# Nanobody design against an Asticcacaulis THAP4-like protein

The target was the THAP4-like heme-binding beta-barrel domain-containing protein from Asticcacaulis.

Target sequence: MYVRAYRSALGLGLSLALMVSVAQPGQAQPAPRPETLQAGLSGRWSGYLEYRDYQSNEAFRLPMVSYMSVAPDTVTVTRLSSFDDGPQTGMVFITTTTLYGDTGATSAMFRKGRVVEVVTDQARVARAVDAVHWTVIFERDGVDGGQESHIRETETRDGDTLTRLKEVKPLGGEDSAYVFRNITVLSRAPSVP

Starting nanobody (VHH), numbered sequentially: QVQLQESGGGLVQAGGSLRLSCAASGTISILDIIGWYRQAPGKQREWVAGITTRGSTSYADFVKGRFTISRDNAKNTVFLQMNSLKPEDTAVYYCNRFDPYFGSNDDPWGKGTQVTVSS

A model of the two together, with the target as the first chain:
């Protein structure tokens, strides 16, 4: 099994612990940390993964369920996602564990029949209206379709709806536009009785 | 756990045809899109065509109308039929699987199969 670890981002994000300030009139609260918003996702979510082939733009959707949880350390978030792959192969499982640091998020993906993938993103809160209405952006350089690329994943919560959009663009090319790769669209599901 | 083996390359005159094969060992899942890629000397590897587990196909613009990707589920094999070949199609051709969940190819790349199109 091969694991490639990236350097954690060392820049300071907003520290919620440090920014637990004595409230003063007119003083804005510091933006929440990405892991605090992610911890609010704990529970069961269901929906689909939509992807498109490289050029035809034909969309395909795979039903999925994701169970999300946060570890007692408050900075490790786990997602167990499952996909129904039909009668021939049954269920496909992917477990993603993400550790949040000061400005970065390191994720490891575990799945049967593939090597463990490890990526490190810069993670930033682009919008946070409240605990259930927010946007977190994850960015890294990596390989997409055999080409070194800038990779951006935008995760947006709107109440009981969660989407995560992946977009890419080539490194060093003259094309500056991000292009769609996939999106998950999930809704919070009630617990099974 | 899935391994892919390319074959079927060779030398052919312009206007000719070749059929490449990508034989899979192991089970291909709905999260595995099989693609053909090519790399000419001194150039970056580029995507040529792809096929989903359910048989939906797509092609790069530079090969539309000339190349056809297909699969035979009984043989666990994906094919690339290349017609009306041009000298600029000369390259090493690779197959690999694309992971739609992470948007990446699985490593490692194979040795590929050489296609040479003479003028």
């Amino acid at each position: 099994m091969y694991v490639r670890a990236y350097r954690s981002a060392l820049g300071l994000g907003l520290s919620l612990a440090l920014m637990v300030s004595v409230a003063q009139p007119g003083q804005a609260q510091p933006a929440p940390r990405p892991e605090t918003l992610q911890a609010g996702l704990s529970g069961r979510w269901s929906g689909y993964l939509e992807y498109r082939d490289y050029q035809s733009n034909e969309a395909f959707r795979l039903p999925m369920v994701s169970y999300m949880s946060v570890a007692p350390d408050t900075v490790t978030v786990t997602r167990l996602s499952s996909f129904d792959d039909g009668p021939q192969t049954g269920m496909v499982f992917i477990t993603t564990t993400t550790l949040y640091g000061d400005t970065g998020a390191t994720s490891a993906m575990f799945r049967k029949g593939r090597v463990v993938e490890v990526v490190t993103d810069q993670a930033r809160v682009a919008r946070a209206v409240d605990a259930v209405h927010w946007t977190v952006i994850f960015e890294r350089d990596g390989v997409d379709g055999g080409q070194e690329s800038h990779i951006r994943e935008t995760e947006t919560r709107d109440g009981d709806t969660l989407t995560r959009l992946k977009e890419v663009k080539p490194l060093g090319g003259e094309d500056s536009a991000y292009v769609f790769r996939n999106i998950t669209v999930l809704s919070r599901a009630p617990s099974v009785p | 756990q899935v391994q892919l083996q390319e074959s079927g390359g060779g030398l052919v005159q312009a206007g000719g045809s070749l059929r490449l094969s990508c034989a899979a060992s192991g089970t291909i899942s709905i999260l595995d899109i099989i693609g053909w890629y090519r790399q000419a000397p001194g150039k970056q590897r580029e995507w040529v065509a792809g096929i989903t587990t359910r048989g939906s196909t797509s092609y790069a613009d530079f090969v539309k109308g000339r190349f056809t990707i297909s699969r035979d589920n009984a043989k666990n094999t994906v094919f690339l039929q290349m017609n009306s070949l041009k000298p600029e199609d000369t390259a090493v051709y690779y197959c690999n699987r694309f992971d739609p969940y992470f948007g990446s190819n699985d490593d490692p790349w194979g040795k590929g199969t050489q296609v040479t199109v003479s003028s």

All structures and binding effects described here were computed, not measured.

## CDR3 and CDR2 against the target's loops and strands

The first variant, R97E in CDR3, was predicted to impair binding relative to the starting design. The binder's Arg97 had hydrogen-bonded to the backbone of target Gly113 and rested against target Arg114 despite their shared positive charge. Glutamate might have seemed a better partner for that loop, but the variant could not be placed reliably, leaving its contacts unknown.

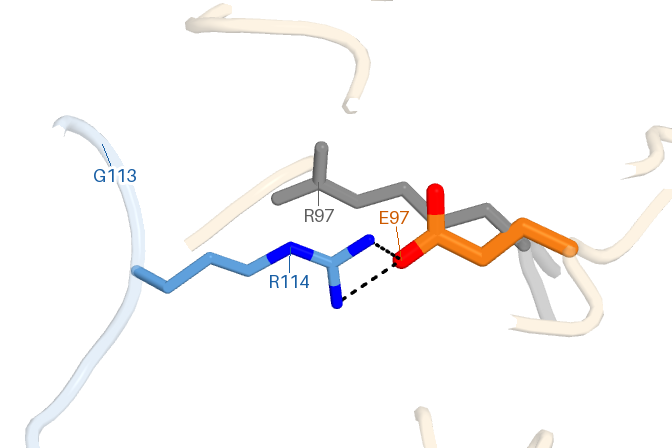
R97E is shown near target Gly113 and Arg114, with the old side chain gray, the new one orange and target residues blue. These views use one predicted model apiece and draw its polar contacts as dashes; a bond that most other predictions lack is treated as absent in the text.

F98L, one position along, gave a predicted loss. The binder's Phe98 had lain against Tyr54 in a target loop. No trustworthy model of the new complex emerged, so it was only an inference that leucine lacked the broad, flat surface needed here.

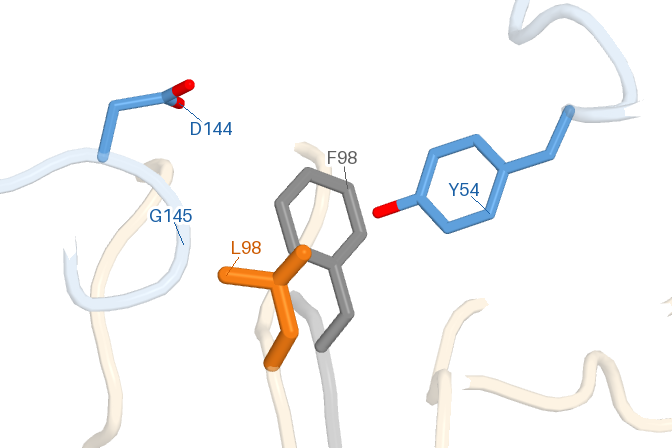
F98L is shown with target Tyr54, Asp144 and Gly145.

In CDR2, S58I left predicted binding about the same. Serine's hydrogen bond to target Asp53 gave way to isoleucine packing against target Tyr54, and the nanobody shifted. It gained contacts with target Asp85 and Gly145 while losing others with Gln55, Glu58 and Phe60, apparently an even trade. The starting sequence remained the best design so far.

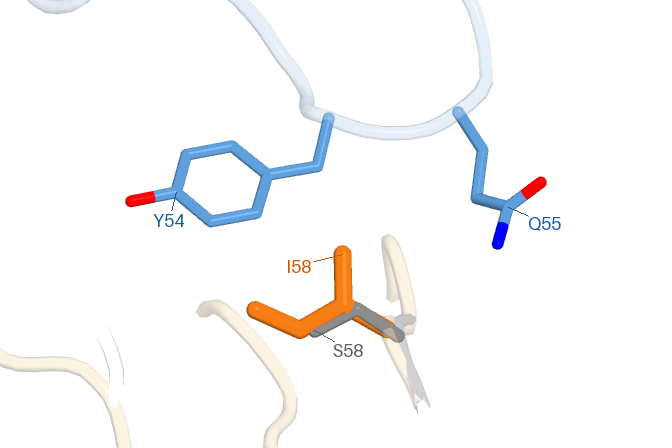
S58I is shown near target Tyr54 and Gln55, with the old binder overlaid on the new pose.

Back in CDR3, F98M was predicted to impair binding. The swap replaced the ring that had met target Tyr54 with a flexible hydrophobic chain, and the binding geometry became uncertain. Together with the leucine variant, this suggested that hydrophobicity alone could not substitute for phenylalanine's size or aromatic shape.

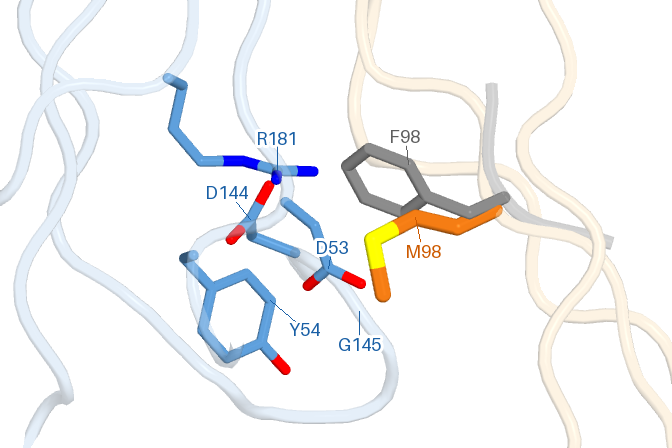
F98M is shown among target Asp53, Tyr54, Asp144, Gly145 and Arg181.

A predicted loss followed from Y101M. The binder's Tyr101 had covered Leu49, Ile94 and Met109 on the target's strands, while its backbone hydrogen-bonded to target Asn182. Methionine may have been too slender to fill this hydrophobic patch, though the modelled complex was too uncertain to confirm that.

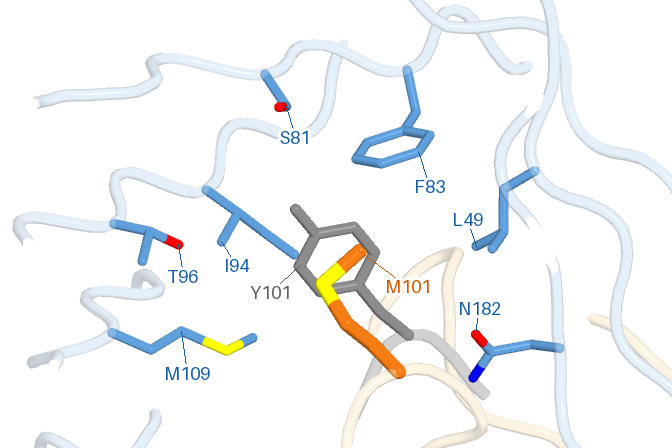
Y101M is shown with target residues including Leu49, Phe83, Ile94, Met109 and Asn182.

## CDR3 and CDR1 around target Arg111 and Arg114

The CDR3 swap D106G produced a large predicted gain. The binder's Asp106 had formed a salt bridge with target Arg114, whereas glycine only grazed target Arg114 and Glu117. Elsewhere, the backbone of binder Leu31 gained a hydrogen bond to target Arg111, which also came near the like-charged binder Arg97.

These contacts did not readily explain so large an effect. Glycine may have allowed a more favorable loop conformation, or removing the acid may have eased repulsion from target Glu117. This variant became the best design so far.

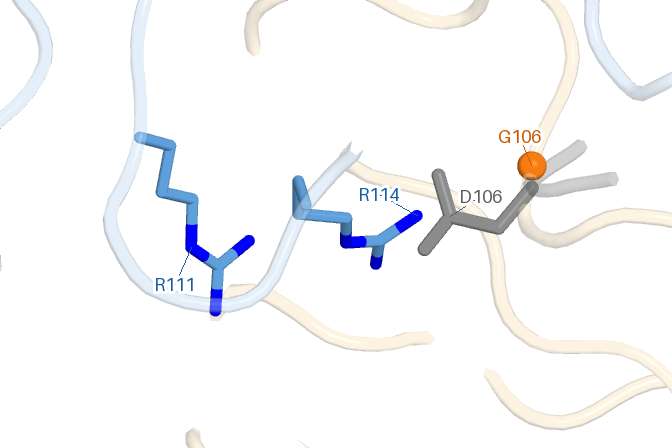
D106G is shown beside target Arg111 and Arg114.

On that background, S29T in CDR1 was predicted to improve binding. Serine had hydrogen-bonded to target Arg111, while threonine settled against Val92 on a target strand. Threonine kept a hydroxyl and added a methyl group, which plausibly suited a spot between a charged residue and a hydrophobic one. The swap was carried forward with D106G.

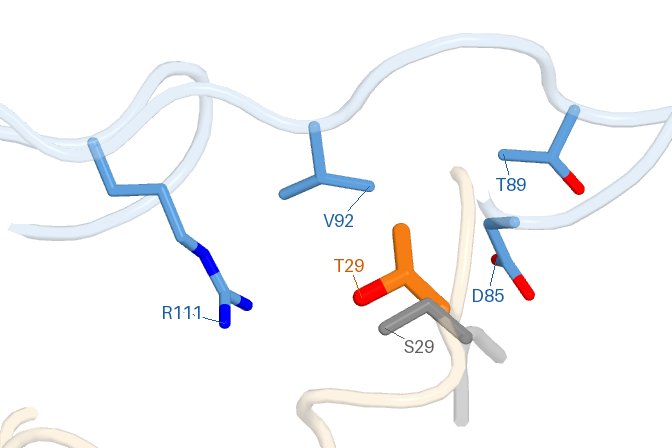
S29T is shown with target Asp85, Thr89, Val92 and Arg111.

With N105D in CDR3, predicted binding was essentially unchanged. Asparagine had only skimmed the target, and aspartate formed a hydrogen bond to the backbone of target Gly146. Meanwhile, target Arg114 gave up its salt bridge with binder Asp99 and paired with binder Asp32 and Asp107. The exchange of partners seemed to bring no net benefit, and the swap was not kept.

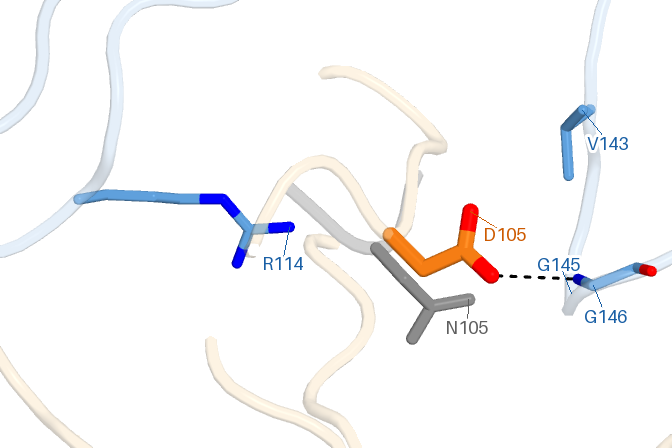
N105D is shown near target Arg114, Val143, Gly145 and Gly146.

## The middle of CDR3 against the barrel

P100V brought a predicted gain over the best design so far. Proline and valine both sat against target Tyr51 and made a backbone hydrogen bond to target Asn182, while the bond from binder Leu31 to target Arg111 disappeared. The contacts therefore offered no clear explanation. Valine may have fitted the aromatic surface better or relaxed a backbone constrained by proline's ring. S29T/P100V/D106G became the best design so far.

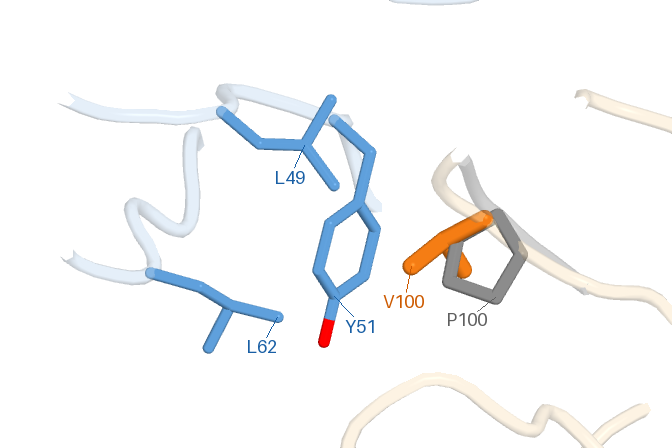
P100V is shown with target Leu49, Tyr51 and Leu62.

Next door, D99S was predicted to impair binding severely. The binder's Asp99 had formed salt bridges with target Arg111 and Arg114, which the neutral serine hardly reached. The nanobody shifted, and its Tyr101 lost the backbone hydrogen bond to target Asn182. Binder Asp32 paired with target Arg114 without rescuing the variant, suggesting that the negative charge was needed specifically at position 99.

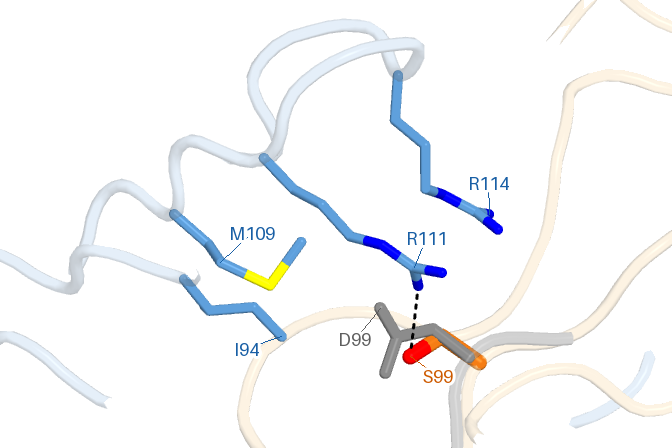
D99S is shown with target Ile94, Met109, Arg111 and Arg114.

The G103R variant showed a predicted loss. Glycine had made a backbone hydrogen bond to target Lys166. Arginine gave that up for a salt bridge with target Asp144 and hydrogen bonds to target Tyr54 and Gly145, but it also pressed against the positively charged target Arg181. Repulsion, the missing backbone bond or reduced loop flexibility could have outweighed the added contacts.

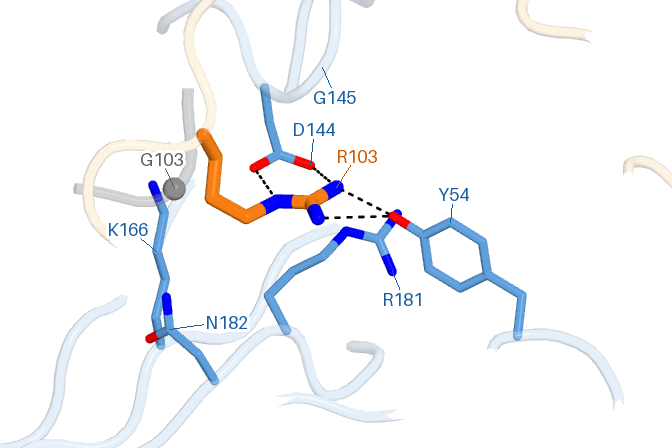
G103R is shown among target residues including Tyr54, Asp144, Gly145, Lys166 and Arg181.

## The base of CDR3 and the target surface from Tyr51 to Phe60

R97Q was predicted to impair binding. Glutamine removed the like-charge pairing with target Arg111, but it lost the hydrogen bond to the backbone of target Gly113 and made only marginal contact with target Arg114. Binder Val2 also lost its backbone bond to Gly113. Since both glutamate and glutamine fared worse, arginine's reach and hydrogen bonding probably mattered more than the nearby positive charges.

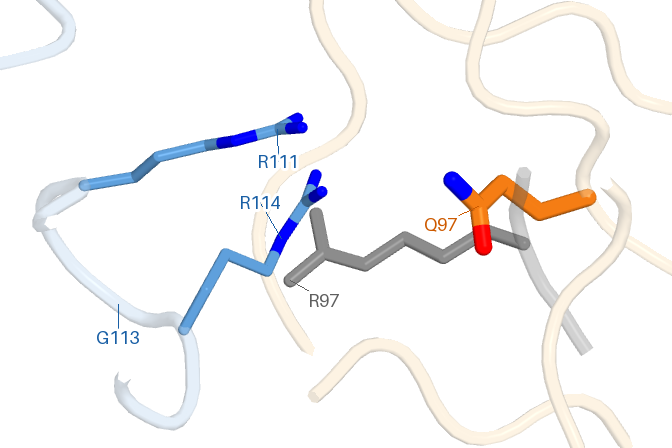
R97Q is shown beside target Arg111, Gly113 and Arg114.

The CDR2 swap S58M made no appreciable difference to predicted binding. In the best design so far, Ser58 merely brushed target Asp53, Tyr54 and Gln55. Methionine reached far enough to lie against target Asp53 and Phe60, while binder Phe102 traded its contacts with target Glu117 and Val119 for Ile94. As with isoleucine, extra hydrophobic contact here brought no evident advantage, and serine stayed.

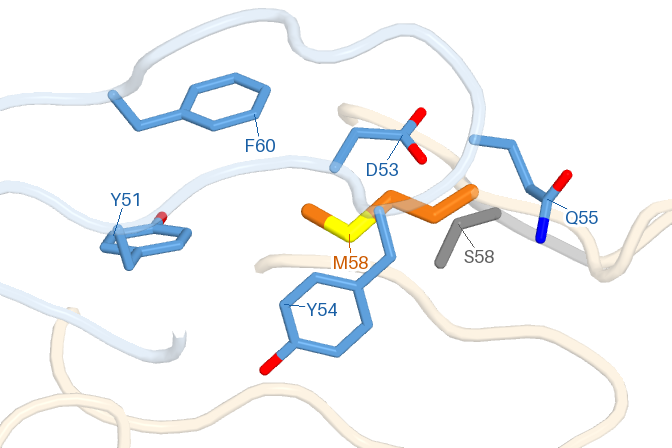
S58M is shown with target Tyr51, Asp53, Tyr54, Gln55 and Phe60.

In CDR1, I33P caused a large predicted loss. Isoleucine had rested on target Tyr51, whereas proline held no consistent contact. Binder Thr29 and Leu31 also lost contacts with target Arg111, and binder Tyr101 parted from target Met64. Proline's restricted backbone and lack of an amide hydrogen may have distorted CDR1, compounding the loss of packing.

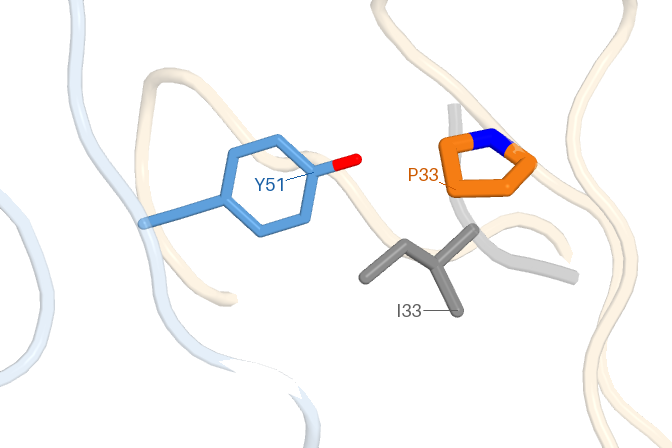
I33P is shown next to target Tyr51.

V100T in CDR3 was predicted to impair binding greatly. Threonine, close to valine in shape, kept both the packing against target Tyr51 and the backbone bond to target Asn182. Elsewhere, binder Tyr101 lost a hydrogen bond to target Ser81, and binder Gln1 no longer leaned on target Val115. These changes seemed modest for such a drop. One possible cause was the cost of burying a hydroxyl where the nonpolar proline and valine had both been accommodated.

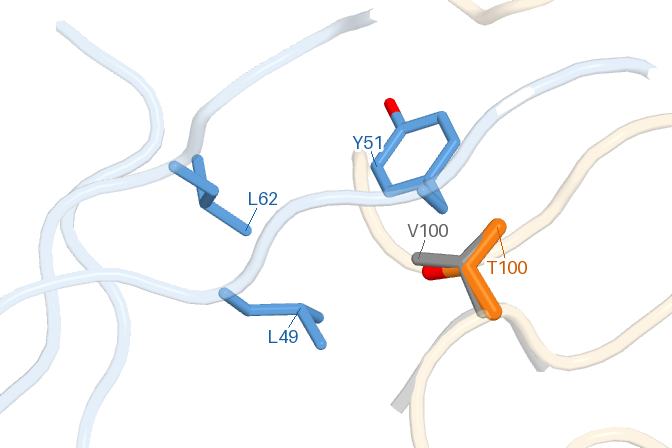
V100T is shown with target Leu49, Tyr51 and Leu62.

## The whole interface

The best design overall was S29T/P100V/D106G, with a confidently modelled interface and a large predicted gain in binding over the start.

Final sequence: QVQLQESGGGLVQAGGSLRLSCAASGTITILDIIGWYRQAPGKQREWVAGITTRGSTSYADFVKGRFTISRDNAKNTVFLQMNSLKPEDTAVYYCNRFDVYFGSNGDPWGKGTQVTVSS

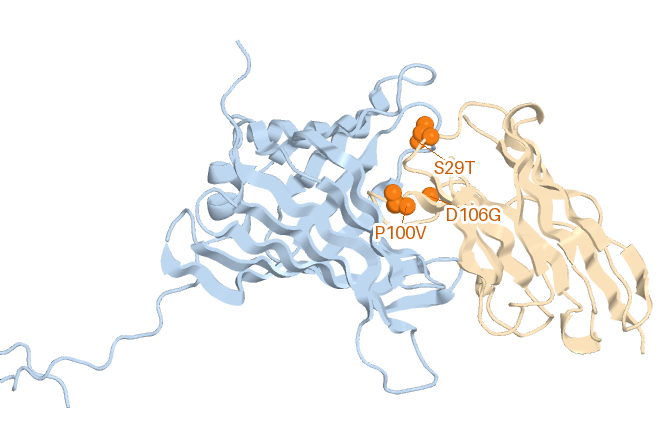
The final complex is shown with the target pale blue, the binder pale orange and the S29T/P100V/D106G positions as orange spheres.

The predictions favored a binder that laid nonpolar side chains across the target's strands. Binder Ile33 and Val100 met target Tyr51, and binder Tyr101 covered target Leu49, Met64, Phe83 and Ile94. Binder Ile30, Leu31 and Phe102 extended this surface but were never varied. Aromatic rings were preferred at binder positions 98 and 101, and threonine was preferred to serine at 29, beside target Val92.

At the target's Arg111 and Arg114 loop, the placement of charge appeared to matter more than its amount. The models favored aspartate at binder position 99, arginine at 97 to reach the target backbone, and glycine at 106, even at the cost of a salt bridge. Positions 58 and 105 tolerated the swaps tried without a predicted gain.

The predictions argued against proline at binder position 33, a polar side chain at 100, arginine in place of Gly103, nonaromatic replacements at 98 or 101, and removal of the charged side chains at 97 or 99.